# Mutating a minibinder against an HxlR-type helix-turn-helix protein

The binder covers a patch of an HTH hxlR-type domain-containing protein where helices present aromatic side chains among charged ones, next to a strand and a largely hydrophobic loop. The binder has 70 residues and lays its third helix across this surface. All structures and effects on binding described here are inferred by computation, not observed in experiments.

Target sequence: MPVRINLPDACGLGLALSVIGGRWKAVILWELHERPLRFGELRRRLQGISEKVLYEQLREMGRDGVVRREVFEEAVLRVEYSLTPAGTALNDAAHVLAQWGLVHARREGLPVAAE

Starting binder: GKKYTSKEIGEALMKKFPERFKDYKSIEDYAKSFEEMGIAVYIALDMLIAEGKISEKNAEKELKEILAEQ

Predicted starting complex, target first:
């Protein structure tokens, strides 16, 4: 059997995975990559996520410096979420991984989630 | 014009849309999920718009009407 080398948690890949890991964060990056979205718009795009969980995900991603929240003080308060430059770069990297995953699924006859 | 606090706005939304907020005992209970009242009320309003319960085009007018009802 080939010897496997455990990567330390602090390696570059491990660090990136710690930021986008879990069910929702990679999808949130993707949904925000084209333009800023309001909370309800984003929630509507993410079937199955609760309001509380979506808020928690966005707050964590803000703490990690990949999502920005902007508040516009108008007659009715308006809040938008968008990617930071770091978030855009991370989304680009995640997209490369996703393309590999699609090829892998085709090779192995695995189901692919609908768009 | 008359100014409303975030709490007043949130309470009016809960009264107008009780099924939407049925799992929460008060606006303060709802706001716990979102750290502060202002953010919670904005999220509640934006969710109502996304669900079609408040018109996006006329949201400011509809909110003012709801608040006038107390």
């Amino acid at each position: 059997m080939p010897v496997r080398i455990n990567l330390p948690d602090a390696c570059g890949l491990g660090l990136a995975l710690s930021v986008i890991g879990g069910r929702w964060k990679a999808v949130i990056l993707w949904e925000l990559h084209e333009r800023p979205l309001r909370f309800g718009e984003l929630r509507r795009r993410l079937q199955g996520i609760s309001e509380k969980v979506l808020y928690e995900q966005l707050r964590e991603m803000g703490r990690d410096g990949v999502v920005r929240r902007e508040v516009f003080e108008e007659a009715v308060l308006r809040v938008e979420y968008s990617l930071t430059p770091a978030g855009t770069a991370l989304n680009d990297a995640a997209h490369v991984l996703a393309q590999w995953g699609l090829v892998h699924a085709r090779r192995e006859g695995l189901p692919v989630a609908a768009e | 014009g008359k100014k409303y606090t975030s709490k007043e706005i949130g309470e009016a939304l809960m009264k107008k849309f009780p099924e939407r907020f049925k799992d929460y005992k008060s606006i303060e209970d709802y706001a716990k999920s979102f750290e502060e009242m202002g953010i919670a009320v904005y999220i509640a309003l934006d969710m109502l718009i996304a669900e079609g319960k408040i018109s996006e085009k006329n949201a400011e007018k509809e909110l003012k009407e709801i608040l006038a009802e107390q």

At the outset, the binder's third helix rests on target F39 and Y55, the loop before it meets target E51, K52 and R59, and the fourth helix reaches target A75 and V76. Each step mutates the template, meaning the best design so far, and is judged against it.

## Step 1: M47→F and E60→D

Together, M47→F and E60→D are predicted to diminish binding. Binder M47, in the third helix, lies against target F39, R43 and E51, while binder E60, in the fourth, touches target A75 and V76. The variant cannot be placed reliably. A rigid ring may fit poorly where flexible methionine sits, but this step alone cannot separate the mutations. The template is unchanged.

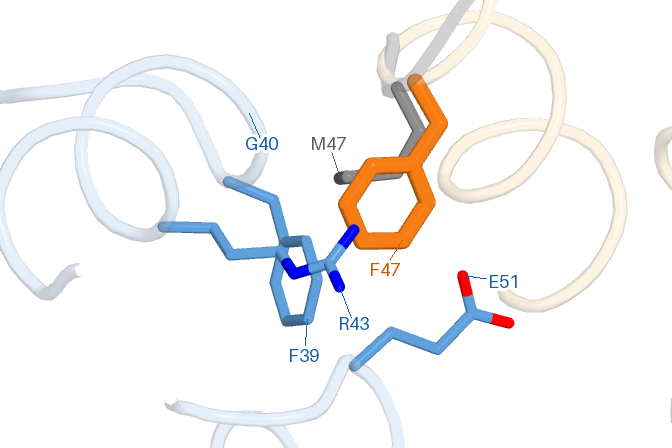
M47→F beside target F39, G40, R43 and E51, with the old side chain in gray, the new one in orange and target residues in blue. Throughout, dashed lines are the polar contacts of just the one model drawn; the description keeps to bonds found in a majority of the models.

## Step 2: Y30→I

Y30→I is expected to hurt and is dropped. The tyrosine, in the binder's second helix, hydrogen-bonds to target E51. Isoleucine has neither the reach nor the hydroxyl for that bond, which may be why no convincing complex emerges.

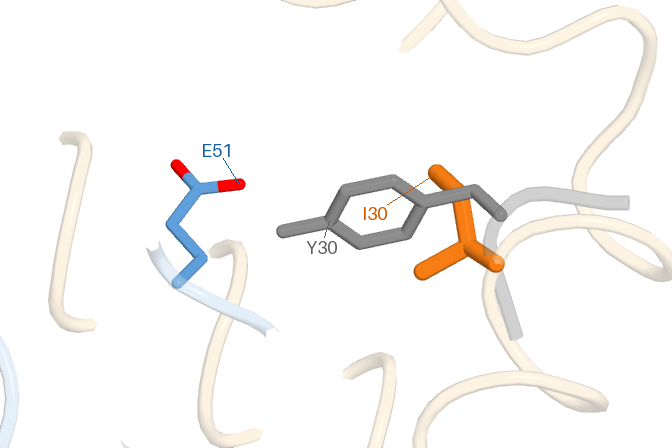
Y30→I near target E51.

## Step 3: E60→D

On its own, E60→D is predicted to be tolerated, with no real change. The shorter side chain keeps its charge but only grazes target A75 and V76, so the glutamate's packing seems dispensable. This points to M47→F as the problem in step 1. The starting design remains the template.

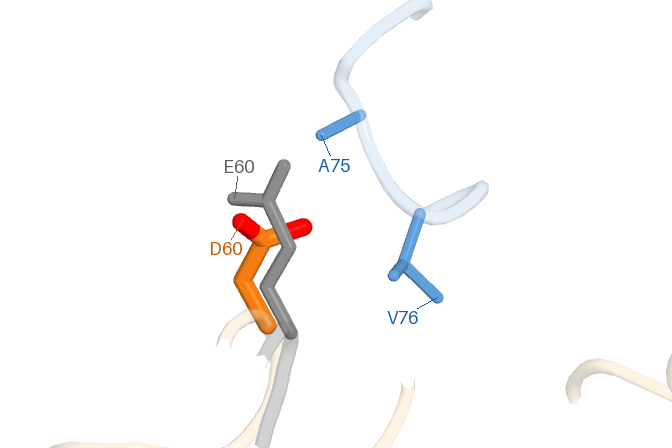
E60→D beside target A75 and V76.

## Step 4: F34→H

With F34→H, the modelled interaction gets weaker. Binder F34 sits in the loop before the third helix, leaning on target E51 and Y55. Histidine keeps a flat ring, but a smaller, more polar one that probably suits this spot less well. The variant's placement is uncertain, and phenylalanine stays.

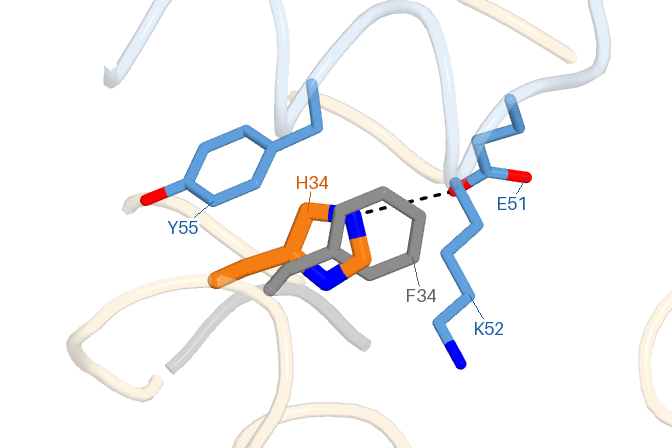
F34→H with target E51, K52 and Y55.

## Step 5: Y42→T

Y42→T leaves predicted binding about where it was. From the third helix, the tyrosine covers target L77, R78 and V79 and hydrogen-bonds to the V79 backbone; threonine retains only the packing on V79. Binder D46 also loses its bond to the backbone of target G40, and binder E56 comes close to the like charge of target E41. The large ring appears unnecessary here, but without a gain the mutation is not adopted.

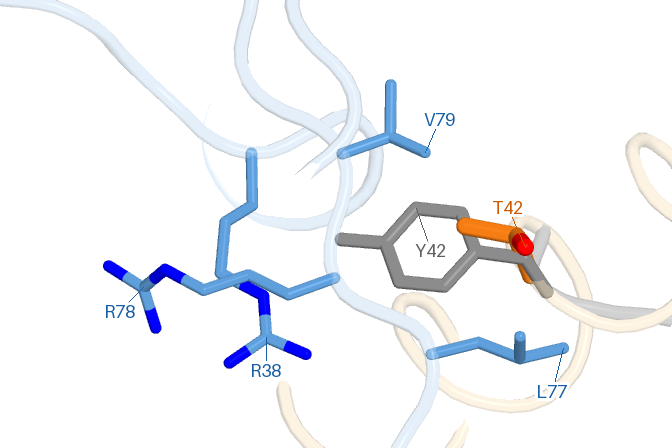
Y42→T among target R38, L77, R78 and V79.

## Step 6: G38→E

G38→E is expected neither to help nor to hurt. This glycine in the binder's third helix just brushes target L77, and glutamate finds no lasting partner, so the added charge probably faces solvent. The template keeps glycine.

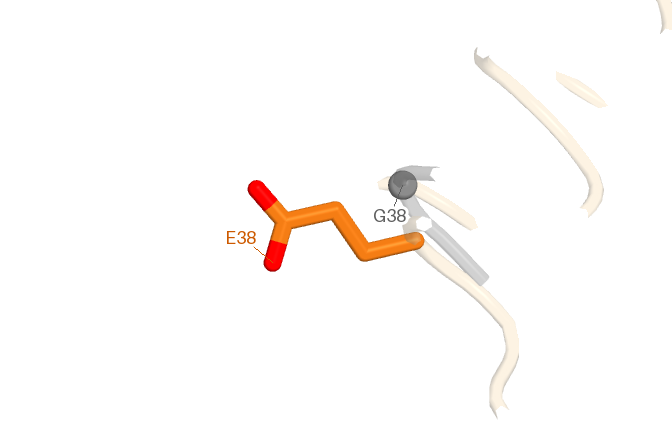
G38→E, with no target residue near enough to be drawn.

## Step 7: F34→V

F34→V is predicted to be severely damaging and is discarded. No dependable bound arrangement is found. Valine is hydrophobic, but it is short and branches next to the backbone, so it probably cannot replace the ring's broad contact with target E51 and Y55.

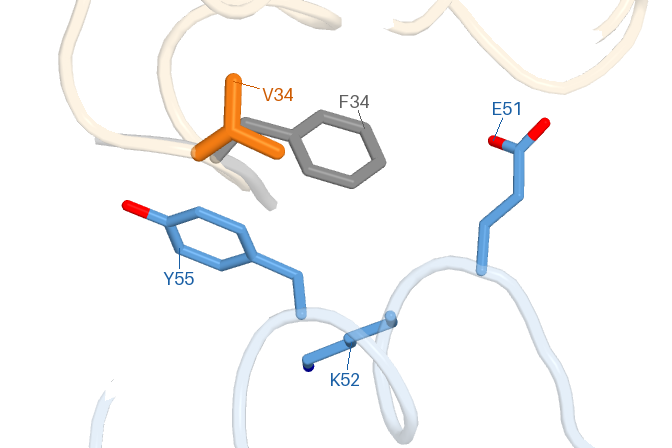
F34→V beside target E51, K52 and Y55.

## Step 8: F34→I

F34→I is predicted to diminish binding, so the template stands. Isoleucine offers a little more bulk than valine, yet the binder again has no well-defined position. Hydrophobicity alone seems insufficient against target E51 and Y55; the size and flat shape of phenylalanine probably matter too.

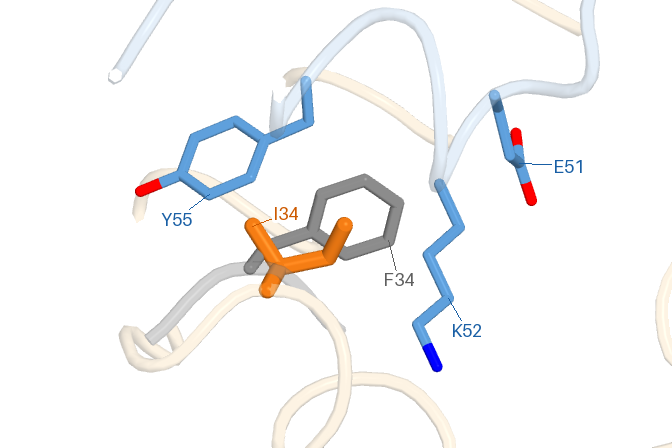
F34→I beside target E51, K52 and Y55.

## Step 9: L45→Y and E60→D

The pair L45→Y and E60→D is predicted to boost binding greatly. In the third helix, leucine hardly reaches target V76, whereas tyrosine settles against it. Binder D60 gives up the glutamate's contacts with target A75 and V76. Elsewhere, binder Y30 gains packing on target E51, and binder E56 approaches the like-charged target E41.

Since E60→D alone is neutral in step 3, the gain points to L45→Y, at least alongside D60. The longer aromatic side chain plausibly spans the gap to the target's hydrophobic loop. Both mutations enter the template.

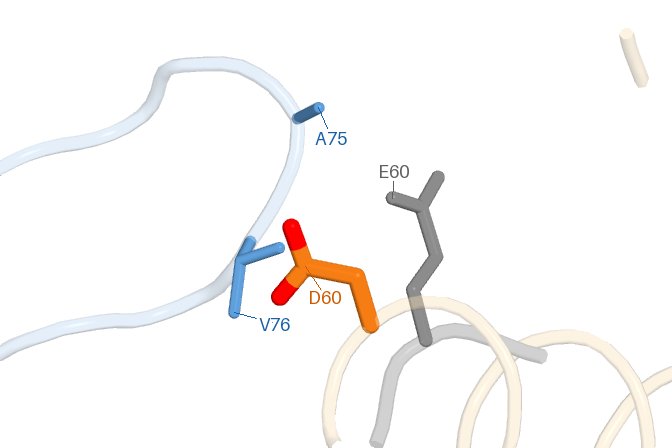
E60→D next to target A75 and V76.

## Step 10: F34→E

The modelled interaction gets much weaker with F34→E. Glutamate holds neither of the ring's partners, target E51 and Y55, and may be repelled by the former. The interface shifts: binder Y30 and S33 stop packing on target E51 and K52, respectively, and binder E35 loses its hydrogen bond to target Y55. New contacts from binder E36, I43 and A50 to target Y55, E51 and R44 apparently do not compensate. F34 is retained.

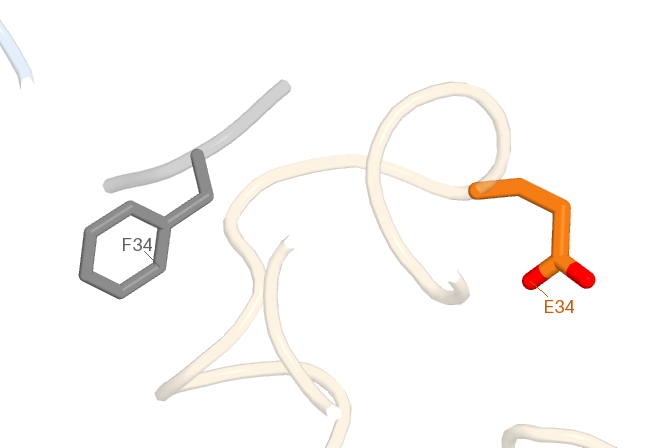
F34→E, with the old binder laid onto the new pose and no target residue close enough to be drawn.

## Step 11: Y42→F and Y45→L

Combining Y42→F with Y45→L is expected to hurt badly, and neither is kept. Binder F42 lies on target L77 and V79 just as the tyrosine does, but the restored leucine loses hold of target V76. That loss is the likelier cause, in keeping with step 9, although Y42→F is not tested alone.

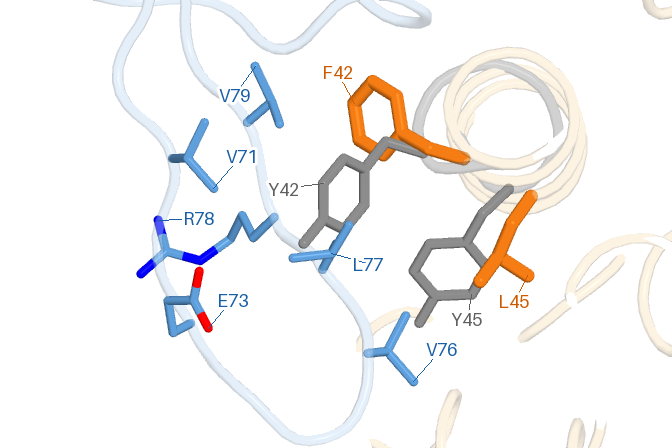
Y42→F and Y45→L along target V71, E73, V76, L77, R78 and V79.

## Step 12: R20→K and E56→Q

R20→K with E56→Q is predicted to be damaging. Both positions lie in binder loops. Lysine preserves the arginine's salt bridge to target E51. Glutamine removes an unfavorable charge near target E41, but also the salt bridge that binder E56 makes with target R38, and binder Y30 no longer packs against target E51. The lost bridge may outweigh the relief, though either mutation could contribute. The template stays.

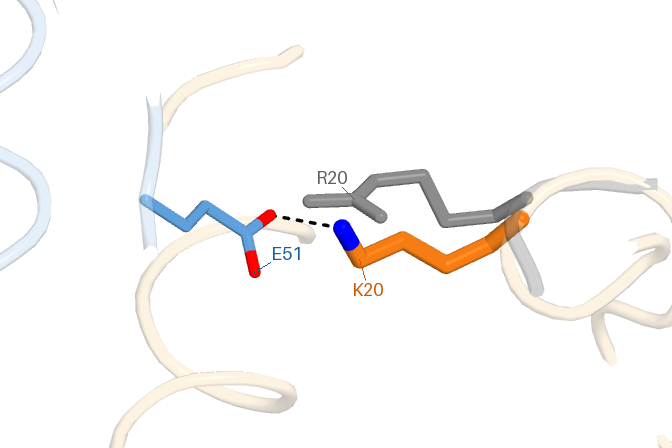
R20→K near target E51.

## Step 13: S33→L and M47→Y

S33→L and M47→Y together are predicted to diminish binding sharply, and both are dropped. In the template, loop residue S33 touches target K52, and binder M47 fits among target F39, R43 and E51. The variant has no trustworthy pose. An aromatic ring at position 47 may again be too bulky, but the leucine could share responsibility.

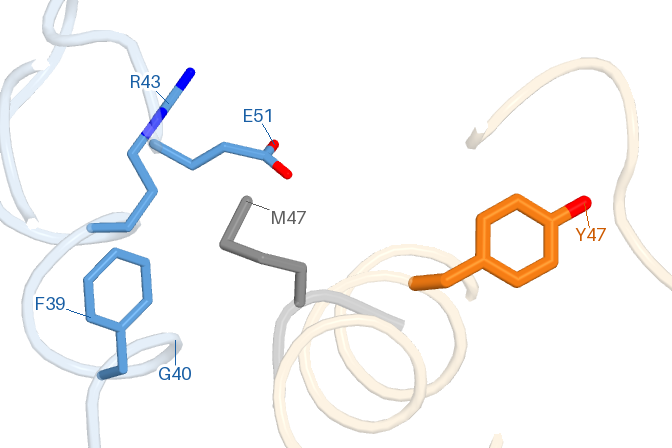
M47→Y, with the variant laid onto the earlier design's pose, beside target F39, G40, R43 and E51.

## Step 14: D60→N

D60→N is predicted to be highly damaging. The mutation removes a charge from the fourth helix with little change in shape, yet the binder can no longer be positioned with confidence. Binder D60 has no persistent target contact in the template, so the contacts do not explain this result. Aspartate stays.

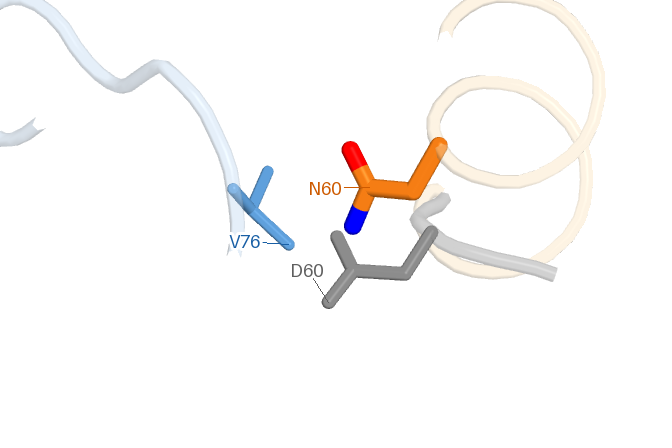
D60→N near target V76.

## Step 15: I43→F

With I43→F, the modelled interaction weakens. From the middle of the third helix, isoleucine contacts target F39 and Y55. Phenylalanine keeps both and adds target V79 and Y81, but binder I39 comes off target Y55. The larger ring may crowd its neighbors, so touching more of the target need not mean fitting it better. The template keeps I43.

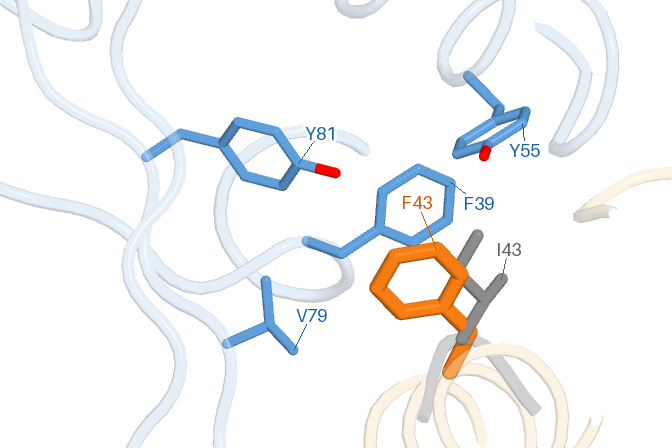
I43→F among target F39, Y55, V79 and Y81.

## Step 16: D46→P

D46→P is expected to hurt severely and is not retained. The aspartate rests against target R38, and the variant yields no credible complex. Besides removing a charge complementary to that arginine, proline lacks the backbone NH needed for helical hydrogen bonding and probably distorts the third helix.

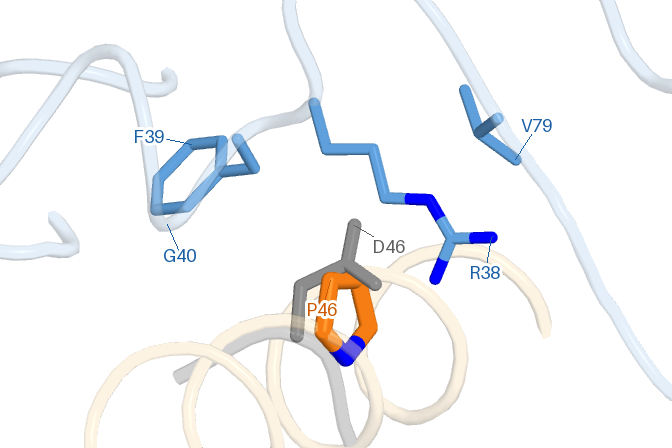
D46→P beside target R38, F39, G40 and V79.

## Step 17: I9→E and D46→V

I9→E plus D46→V makes the modelled interaction far weaker, leaving the template as it is. The binder's position becomes uncertain. Valine removes the acid beside target R38. Binder I9, in the first helix, makes no stable target contact, but a charge there could disturb the binder's own packing. Either mutation, or both, may be responsible.

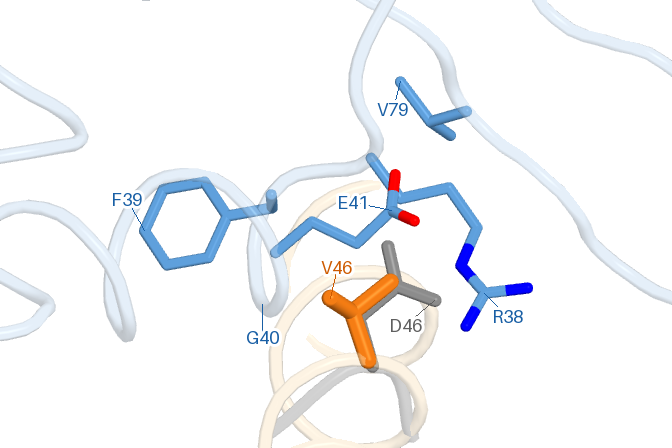
D46→V, with the variant laid onto the earlier design's pose, near target R38, F39, G40, E41 and V79.

## Step 18: I39→D

I39→D is predicted to be advantageous. The isoleucine, early in the third helix, simply rests on target Y55. Aspartate keeps that contact, hydrogen-bonds to the same tyrosine and forms a salt bridge with target R69. A site that looks hydrophobic thus seems better served by a short acid that satisfies its polar neighbors.

Binder Y42 also gains packing and a hydrogen bond with target Y81, and binder D60 reaches target A75, while binder Y30 and F34 let go of target E51. D39 joins the template.

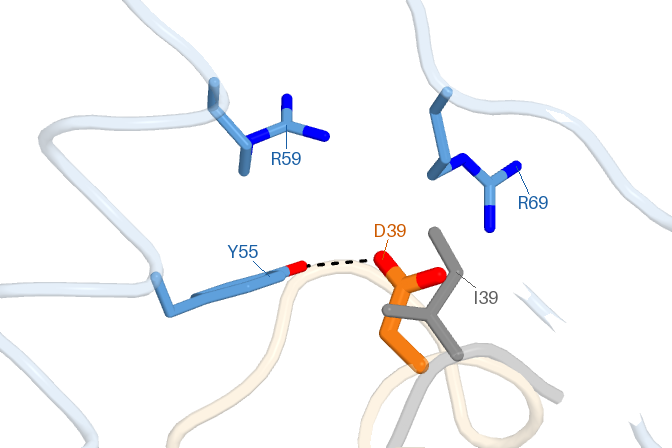
I39→D with target Y55, R59 and R69.

## Step 19: Y42→T

On this template, Y42→T is expected to help. The tyrosine contacts target R69, L77, V79 and Y81, with a hydrogen bond to the last. Threonine touches only target V79, and binder I9 now meets target L77.

The same mutation is neutral in step 5, so its value depends on the surrounding sequence. Perhaps removing the ring gives the bridge between binder D39 and target R69 more room, or lets the first helix approach. T42 is carried forward.

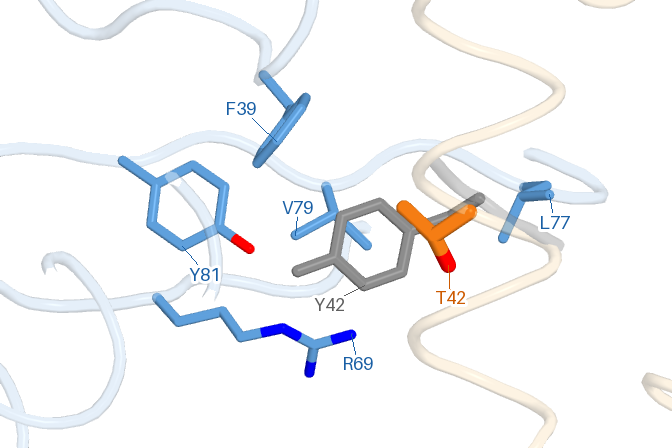
Y42→T among target F39, R69, L77, V79 and Y81.

## The final design: I39→D, Y42→T, L45→Y and E60→D

The design from step 19 is the best overall, and its four mutations together are predicted to boost binding greatly over the start.

Final binder: GKKYTSKEIGEALMKKFPERFKDYKSIEDYAKSFEEMGDAVTIAYDMLIAEGKISEKNADKELKEILAEQ

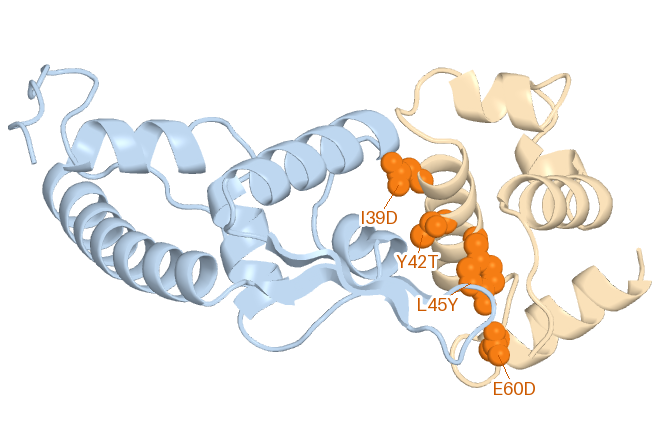
The final complex, with the target in pale blue, the binder in pale orange and side chains that differ from the start as orange spheres.

The final interface is modelled with confidence. Around target F39 and Y55, the predictions favor closely fitted hydrophobic side chains on the binder: phenylalanine at 34, isoleucine at 43 and flexible methionine at 47. Complementary charges surround them, with binder D39 pairing with target R69, binder D46 with target R38, binder E35 with target R59, and binder R20 with target E51.

Along the target's hydrophobic loop and strand, they favor tyrosine at binder position 45, which ends up against target L77, and a small threonine at 42 once the other mutations are present. Aspartate is preferred to asparagine at binder position 60, where it finally hydrogen-bonds to the backbone of target V76, a residue also covered by binder L63 and K64.

The predictions argue against replacing binder F34 with aliphatic or polar residues, putting aromatic rings at 43 or 47, or placing proline at 46. They also suggest care before removing polar partners such as binder Y30 or E56, and they favor retesting a neutral mutation after its neighbors have changed.